# Side-chain changes in a minibinder against a homing endonuclease zinc-binding loop region

The target is the zinc-binding loop region of a homing endonuclease domain-containing protein from Rhodobacterales.

Target sequence: MPQLQFFDFRDNSQQLWDEILATQKDAAQSLAYKLVSEAVRDENGCLLTETTATRKVRFARLQFTAYRFIYCALTETAASSDQVIRHRCHNRRCVNPEHLTIGTKADNKHDDWEYWANGIDRAYLGTVAMHP

Starting minibinder sequence: GAASASSADVTAETLRIMKRFFRRRIERIRAAGGSSAAAASSLSYSIRNFARYAGISFSDFRAYVLSDNDDDAEELLRRRRRR

Structure prediction before any mutation:
């Protein structure tokens, strides 16, 4: 519906994070630091949690993927449901904030194609967090 | 401020990762021309919040974040008191 896109509303994900960042920021950031600190580093610099799949976390009686929670809490970003947190390391279990950037679903699809074609770009991982 | 109960989980590697993360946020603010005092205050608050979690001095951690030397992470952990 192109006509309706001229009035964007904050969606439920953005409203949720607005509330967390306004009233519970210290607790959210403390949980994010705990998750990062508990993770174990692998050979690619990824930080992996104990689970074999993407880690889930609970905060304020709500459930999040750990990497999205960490990104939003530490960067104070109210990400929308249309925004994704990209794994520049291409490992969905990774919670290393240096490997995470926000983007679009199109960016994420491009990331998947790039990985399929070229594998991990370790030189880029060393520089990604320094670029918008 | 109370010391963090979870500080035993923080390693030198954790400190290096968080140092790099915070430095990149500082650089982004500087690159924007220092346009937002609110952004700078929010970042300083987040650095203080991590130091509290890790059980290390805010002033020591802030100095570590601003330094060019990652090797001091082990010294910061040695200064931390454990029970």
């Amino acid at each position: 519906m192109p006509q309706l896109q001229f009035f964007d509303f904050r969606d439920n994900s953005q409203q949720l994070w607005d509330e967390i960042l306004a009233t519970q920021k210290d607790a959210a950031q403390s949980l994010a630091y705990k998750l990062v600190s508990e993770a174990v580093r692998d050979e690619n610099g990824c930080l992996l949690t104990e689970t074999t799949a993407t880690r889930k976390v609970r905060f304020a009686r709500l459930q999040f993927t750990a990497y999205r929670f960490i990104y939003c809490a530490l960067t104070e970003t109210a990400a929308s449901s249309d925004q994704v947190i990209r794994h520049r390391c291409h490992n969905r279990r990774c919670v290393n904030p240096e490997h995470l950037t926000i983007g679009t679903k199109a960016d994420n699809k491009h990331d998947d194609w790039e990985y399929w074609a070229n594998g991990i770009d370790r030189a880029y991982l060393g520089t990604v967090a320094m670029h918008p | 401020g109370a010391a963090s109960a979870s500080s035993a989980d923080v390693t030198a590697e954790t400190l290096r990762i968080m140092k790099r993360f915070f430095r990149r946020r500082i650089e982004r603010i500087r690159a924007a021309g220092g346009s937002s005092a609110a952004a700078a205050s929010s970042l300083s608050y987040s650095i203080r919040n991590f130091a509290r979690y890790a059980g290390i001095s805010f002033s020591d951690f802030r100095a570590y974040v601003l330094s060019d030397n990652d090797d001091d992470a082990e010294e910061l952990l040695r200064r931390r008191r454990r029970r």

Every structure and binding effect described here is predicted by computation, not measured.

## Isoleucine 17 to leucine and tyrosine 53 to tryptophan

Changing the binder's isoleucine 17 to leucine and tyrosine 53 to tryptophan is predicted to be harmless, with no clear gain. In the first helix, residue 17 shifts from the target's Leu47 to Pro97 and Glu98. In the second, Trp53 keeps tyrosine's contacts with the target's Tyr33 and Lys34 and also reaches Ser30 and Ser37. The starting design remains the running best.

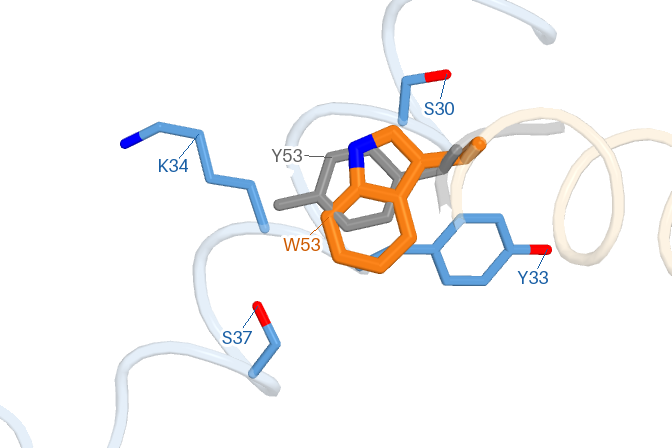
Tyrosine 53 to tryptophan beside Ser30, Tyr33, Lys34 and Ser37, with the old side chain gray, the new one orange and target residues blue. In every panel, a dashed line is a polar contact in that particular model; the text counts only contacts that most of the models share.

## Arginine 24 to valine and tyrosine 53 to histidine

With arginine 24 to valine and tyrosine 53 to histidine, the candidate scores far below the running best and is dropped. No reliable bound arrangement emerges. Valine cannot reproduce Arg24's salt bridge to the target's Glu98, and histidine offers Tyr33 and Lys34 a smaller, more polar ring. Either could be responsible.

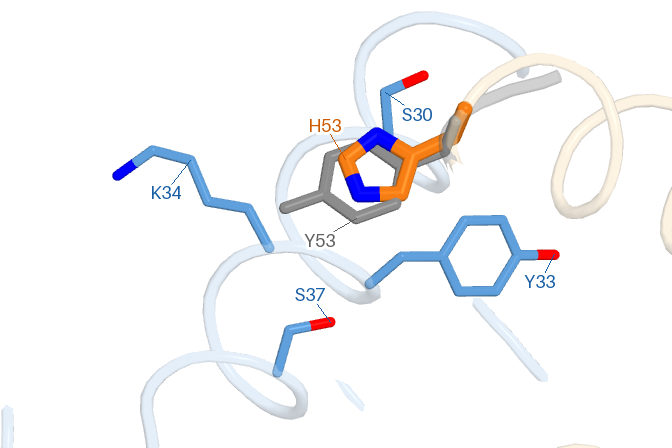
Tyrosine 53 to histidine, with the target's Ser30, Tyr33, Lys34 and Ser37.

## Methionine 18 to phenylalanine

Methionine 18 to phenylalanine, in the first helix, is predicted to stabilize the complex. Methionine rests against only the target's Tyr33, while the ring also meets Val36 and Leu74, probably filling this hydrophobic patch more completely. Phe18 joins the running best.

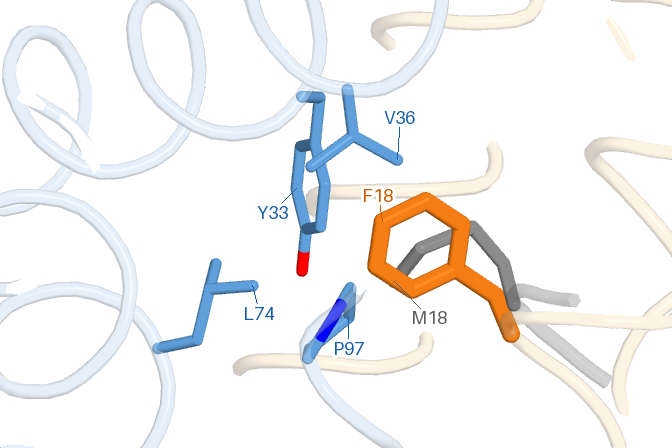
Methionine 18 to phenylalanine among the target's Tyr33, Val36, Leu74 and Pro97.

## Asparagine 49 to leucine

For asparagine 49 to leucine, in the second helix, the predicted effect is positive. Leucine gives up a hydrogen bond to the target's Gln29 but lies against Asp26 as well as Tyr33, and the binder's Ser42 gains a hydrogen bond to Lys25. Nonpolar packing seems worth more here than the amide's bond. Leu49 is kept.

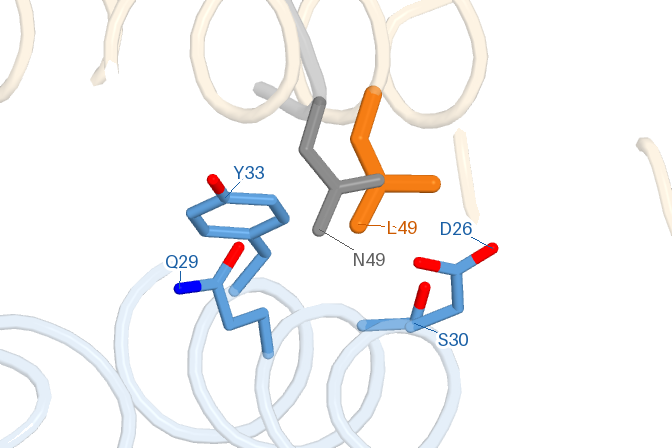
Asparagine 49 to leucine near the target's Asp26, Gln29, Ser30 and Tyr33.

## Phenylalanine 18 to leucine

Phenylalanine 18 to leucine makes a much poorer predicted binder, and the model cannot place it with confidence. Leucine is hydrophobic too, but may be too short to span the target's Tyr33, Val36 and Leu74. Phe18 stays.

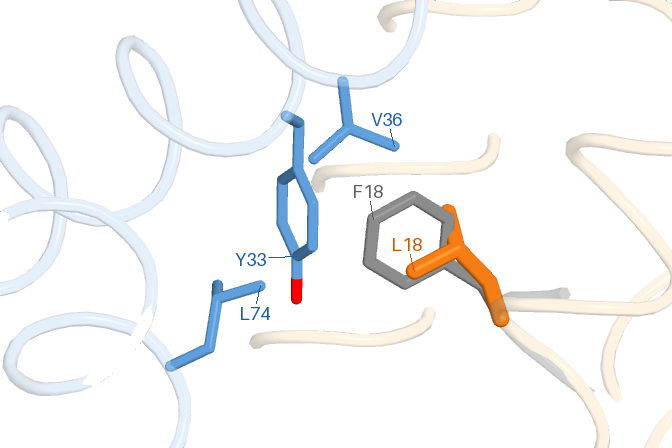
Phenylalanine 18 to leucine, with the target's Tyr33, Val36 and Leu74.

## Glutamate 13 to threonine

Glutamate 13 to threonine, in the first helix, is predicted to be harmful. Glutamate lies along the target's Arg41 and forms a salt bridge with it, whereas threonine only grazes it. The short side chain apparently supplies nothing in exchange, and is not kept.

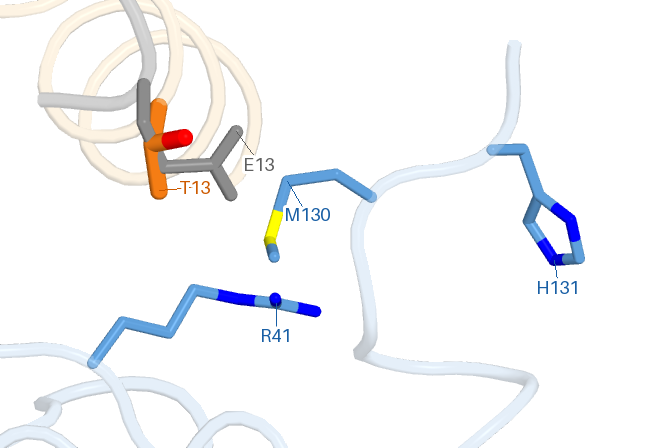
Glutamate 13 to threonine near the target's Arg41, Met130 and His131.

## Tyrosine 45 to tryptophan

The candidate carrying tyrosine 45 to tryptophan scores far below the running best and is set aside. Both rings touch the target's Asp26 and hydrogen-bond to it, but the binder's Ser42 loses its bonds to Lys25 and Glu76. The larger ring may disturb how this part of the second helix sits.

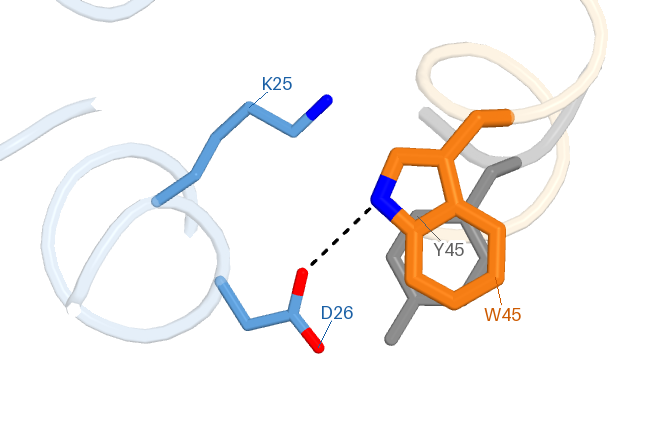
Tyrosine 45 to tryptophan beside the target's Lys25 and Asp26.

## Leucine 49 to methionine

Leucine 49 to methionine is predicted to destabilize the complex severely. Methionine still meets the target's Asp26 but loses Tyr33, suggesting that leucine's branched shape matters along with its hydrophobicity. Leu49 remains.

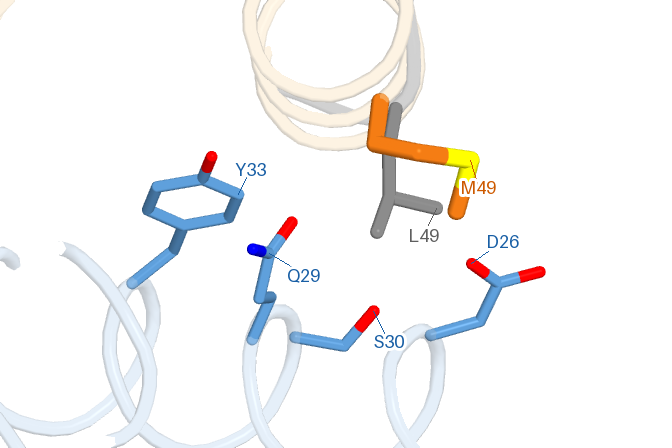
Leucine 49 to methionine, with the target's Asp26, Gln29, Ser30 and Tyr33.

## Phenylalanine 50 to tryptophan

The predicted effect of phenylalanine 50 to tryptophan is strongly negative, and no dependable complex is obtained. Phe50, in the second helix, sits against the target's Tyr33, where a bulkier ring may not fit. The change is discarded.

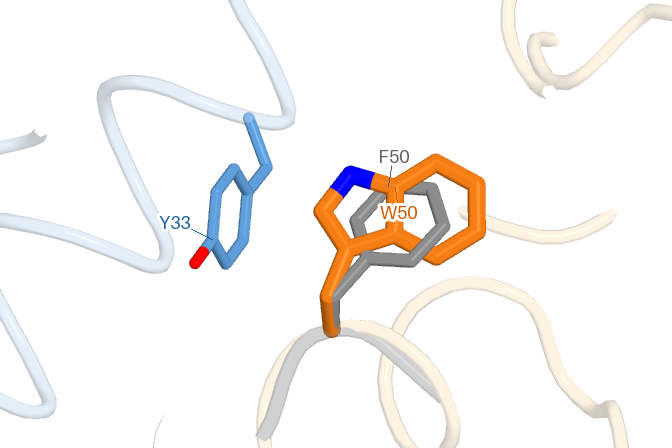
Phenylalanine 50 to tryptophan next to the target's Tyr33.

## Phenylalanine 18 to methionine

Changing phenylalanine 18 to methionine, now with Leu49 present, gives a far poorer predicted binder. Contact shrinks to the target's Tyr33, leaving out Val36 and Leu74, and the binder's Arg20 loses its salt bridge to Glu98. This supports the idea that the patch needs a broad ring, and Phe18 is retained.

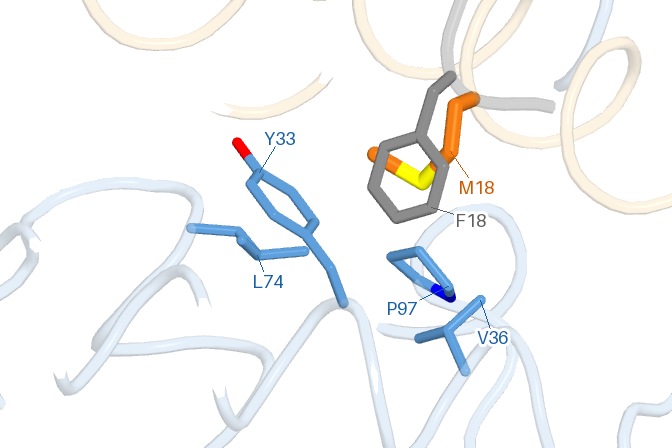
Phenylalanine 18 to methionine among the target's Tyr33, Val36, Leu74 and Pro97.

## Arginine 24 to asparagine and tyrosine 53 to leucine

Together, arginine 24 to asparagine and tyrosine 53 to leucine are predicted to be very harmful. Arg24 only brushes the target's Glu98 and Val128 in the running best, and asparagine makes no lasting contact. Leu53 holds Tyr33 but loses Lys34, while the binder's Ile17 leaves Pro97. The two changes cannot be judged separately, and neither is kept.

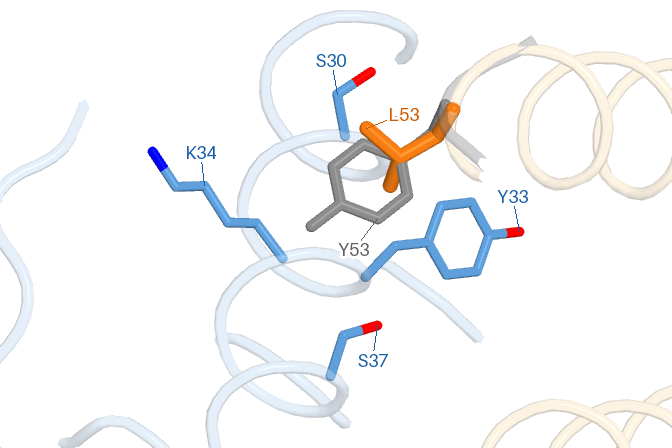
Tyrosine 53 to leucine, with the target's Ser30, Tyr33, Lys34 and Ser37.

## Arginine 24 to tryptophan and phenylalanine 50 to aspartate

Pairing arginine 24 to tryptophan with phenylalanine 50 to aspartate yields a candidate that scores far below the running best and is rejected. Its placement on the target is uncertain. Replacing the ring against the target's Tyr33 with a charge is plausibly costly, but losing the arginine near Glu98 could also contribute.

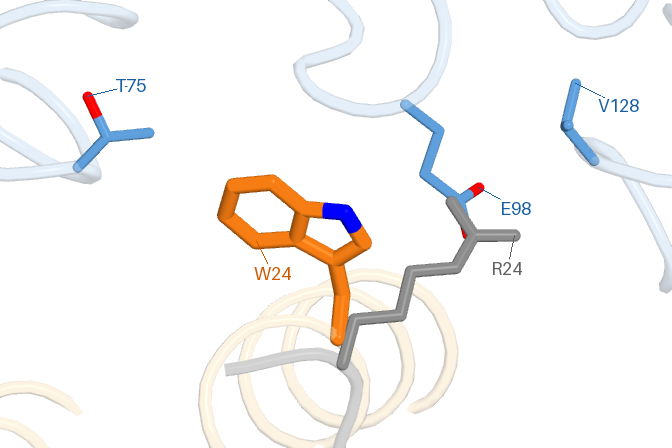
Arginine 24 to tryptophan, laid onto the earlier design's pose, with the target's Thr75, Glu98 and Val128.

## Arginine 16 to lysine

Arginine 16 to lysine, in the first helix, is predicted to be neutral. Neither side chain engages the target consistently and the positive charge is preserved, which probably explains the indifference. The running best keeps Arg16.

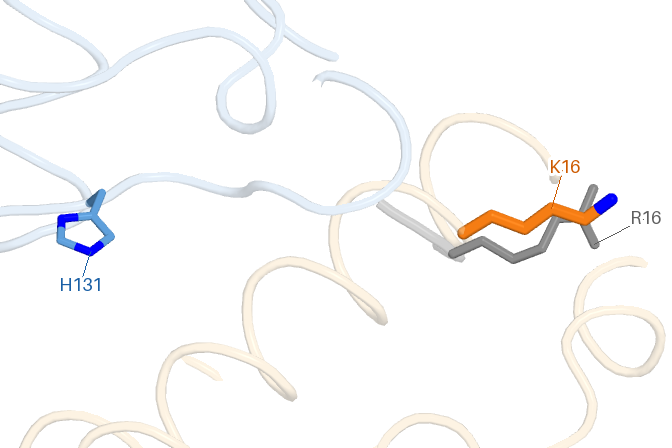
Arginine 16 to lysine, with the target's His131.

## Glutamate 13 to phenylalanine

Glutamate 13 to phenylalanine produces a better predicted binder. The salt bridge to the target's Arg41 disappears, but the ring still lies against that residue and extends to Gly45 and Leu47. Broader packing seems to repay the lost charge pair, something the small threonine could not offer. Phe13 is carried forward.

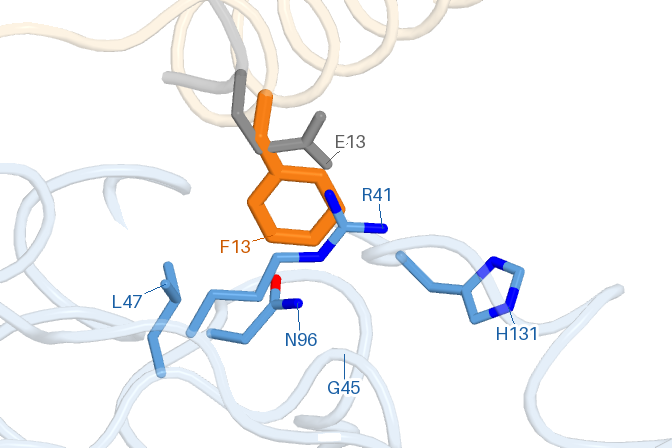
Glutamate 13 to phenylalanine near the target's Arg41, Gly45, Leu47, Asn96 and His131.

## Arginine 25 to leucine

Arginine 25 to leucine, in the first helix, is predicted to destabilize the complex greatly. Arginine leans on the target's Thr75, hydrogen-bonds to its backbone and forms a salt bridge with Glu76. Leucine makes only glancing contact with Leu74. Losing those polar links likely outweighs the salt bridge that the binder's Arg24 regains with Glu98, and Arg25 stays.

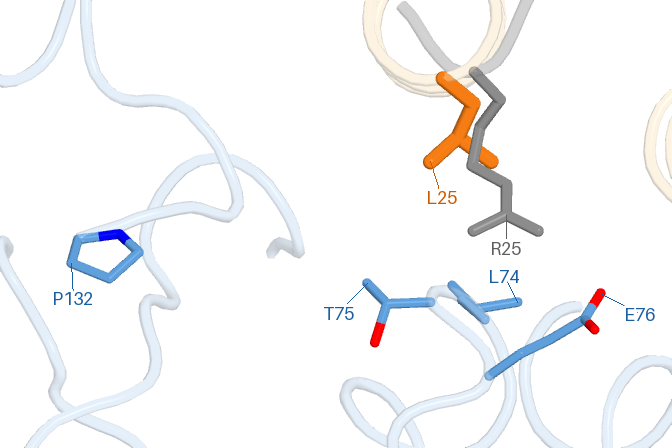
Arginine 25 to leucine, with the target's Leu74, Thr75, Glu76 and Pro132.

## Serine 46 to arginine and tyrosine 53 to phenylalanine

With serine 46 to arginine and tyrosine 53 to phenylalanine, both in the second helix, the candidate scores above the running best and replaces it. Arg46 keeps serine's hydrogen bond to the target's Gln29 and loses a backbone hydrogen bond involving Tyr33, but adds packing against Gln29 and a salt bridge with Asp26. Phe53 covers Tyr33, Lys34 and Ser37 as tyrosine did. Elsewhere, the binder's Arg24 pairs with Glu98 and Ser42 loses its bond to Lys25. The new charge pairs may help, though neither change is tested alone.

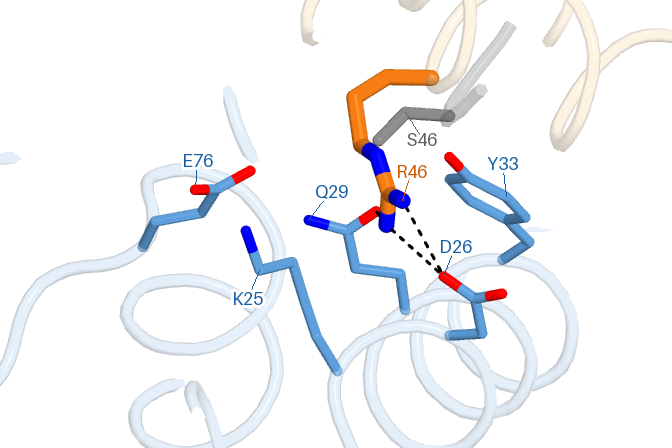
Serine 46 to arginine among the target's Lys25, Asp26, Gln29, Tyr33 and Glu76.

## Threonine 11 to leucine

Threonine 11 to leucine has a strongly negative predicted effect and is not adopted. The model finds no convincing way to seat this candidate. Thr11, in a loop before the first helix, has no persistent contact with the target, so the contacts do not explain the result.

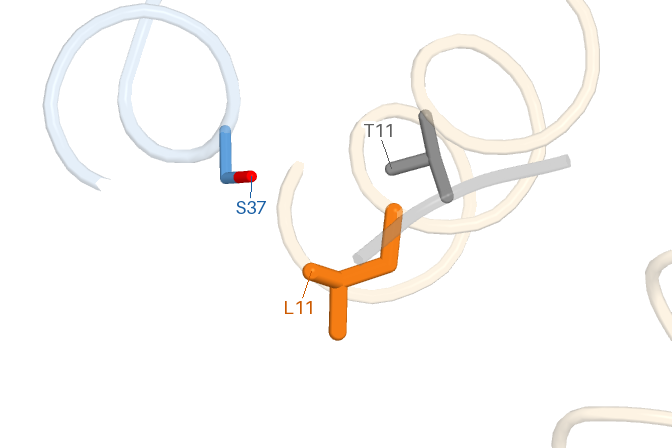
Threonine 11 to leucine, with the target's Ser37.

## Threonine 14 to leucine

Threonine 14 to leucine, in the first helix, makes a much poorer predicted binder and is dropped. Leucine presses against the target's Val36 and Ser37, which threonine only skims. The binder's Ile17, Phe18 and Phe21 gain contacts too, while Ala5 leaves Glu38. These mostly added contacts do not account for the decline.

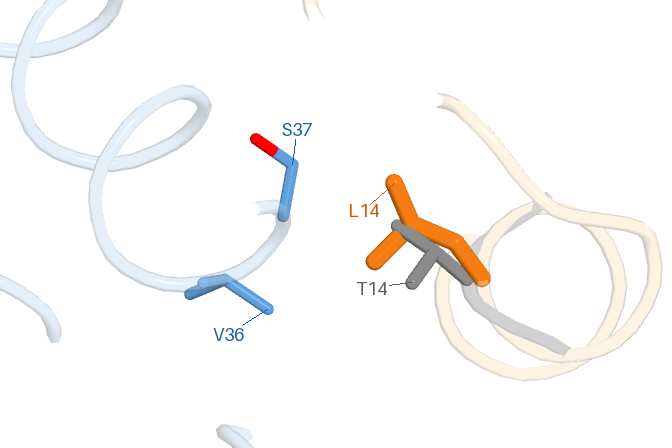
Threonine 14 to leucine beside the target's Val36 and Ser37.

## What this target wants from a binder

The overall best design combines glutamate 13 to phenylalanine, methionine 18 to phenylalanine, serine 46 to arginine, asparagine 49 to leucine and tyrosine 53 to phenylalanine. It is a far better predicted binder than the start, with a confidently modelled interface.

Final sequence: GAASASSADVTAFTLRIFKRFFRRRIERIRAAGGSSAAAASSLSYRIRLFARFAGISFSDFRAYVLSDNDDDAEELLRRRRRR

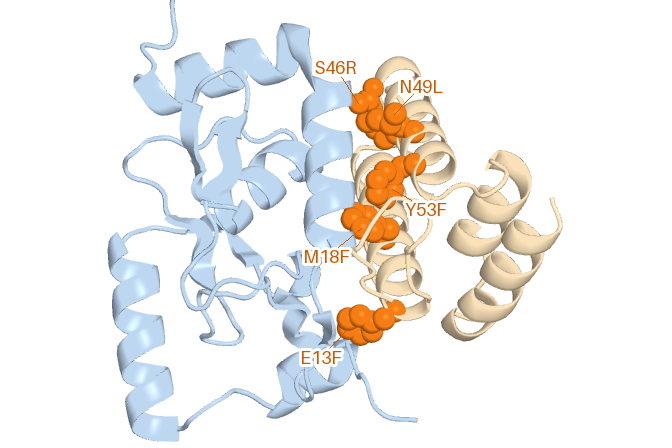
The final complex, with the target pale blue, the binder pale orange and side chains that differ from the start as orange spheres.

The predictions favor a close-fitting hydrophobic cluster around the target's Tyr33, made by the binder's Phe18, Leu49, Phe50 and an aromatic residue at 53. Phe18 also reaches Val36 and Leu74, and the binder's Phe21 adds to the cover on Leu74. A further ring at binder position 13 suits the target's Arg41, Gly45 and Leu47.

Around this core, the predictions favor arginines facing the target's acidic residues. Arg25 is worth keeping near Thr75 and Glu76, and the binder's Tyr45 near Asp26. In the final model, Arg20 and Arg24 pair with Glu98 and Arg46 with Asp26, although their individual contributions are untested.

The predictions argue against leucine or methionine at binder position 18, methionine at 49, tryptophan at 45 or 50, threonine at 13, and leucine at 11, 14 or 25. Shape appears to matter at each site, since a larger side chain or an added contact does not reliably improve predicted binding.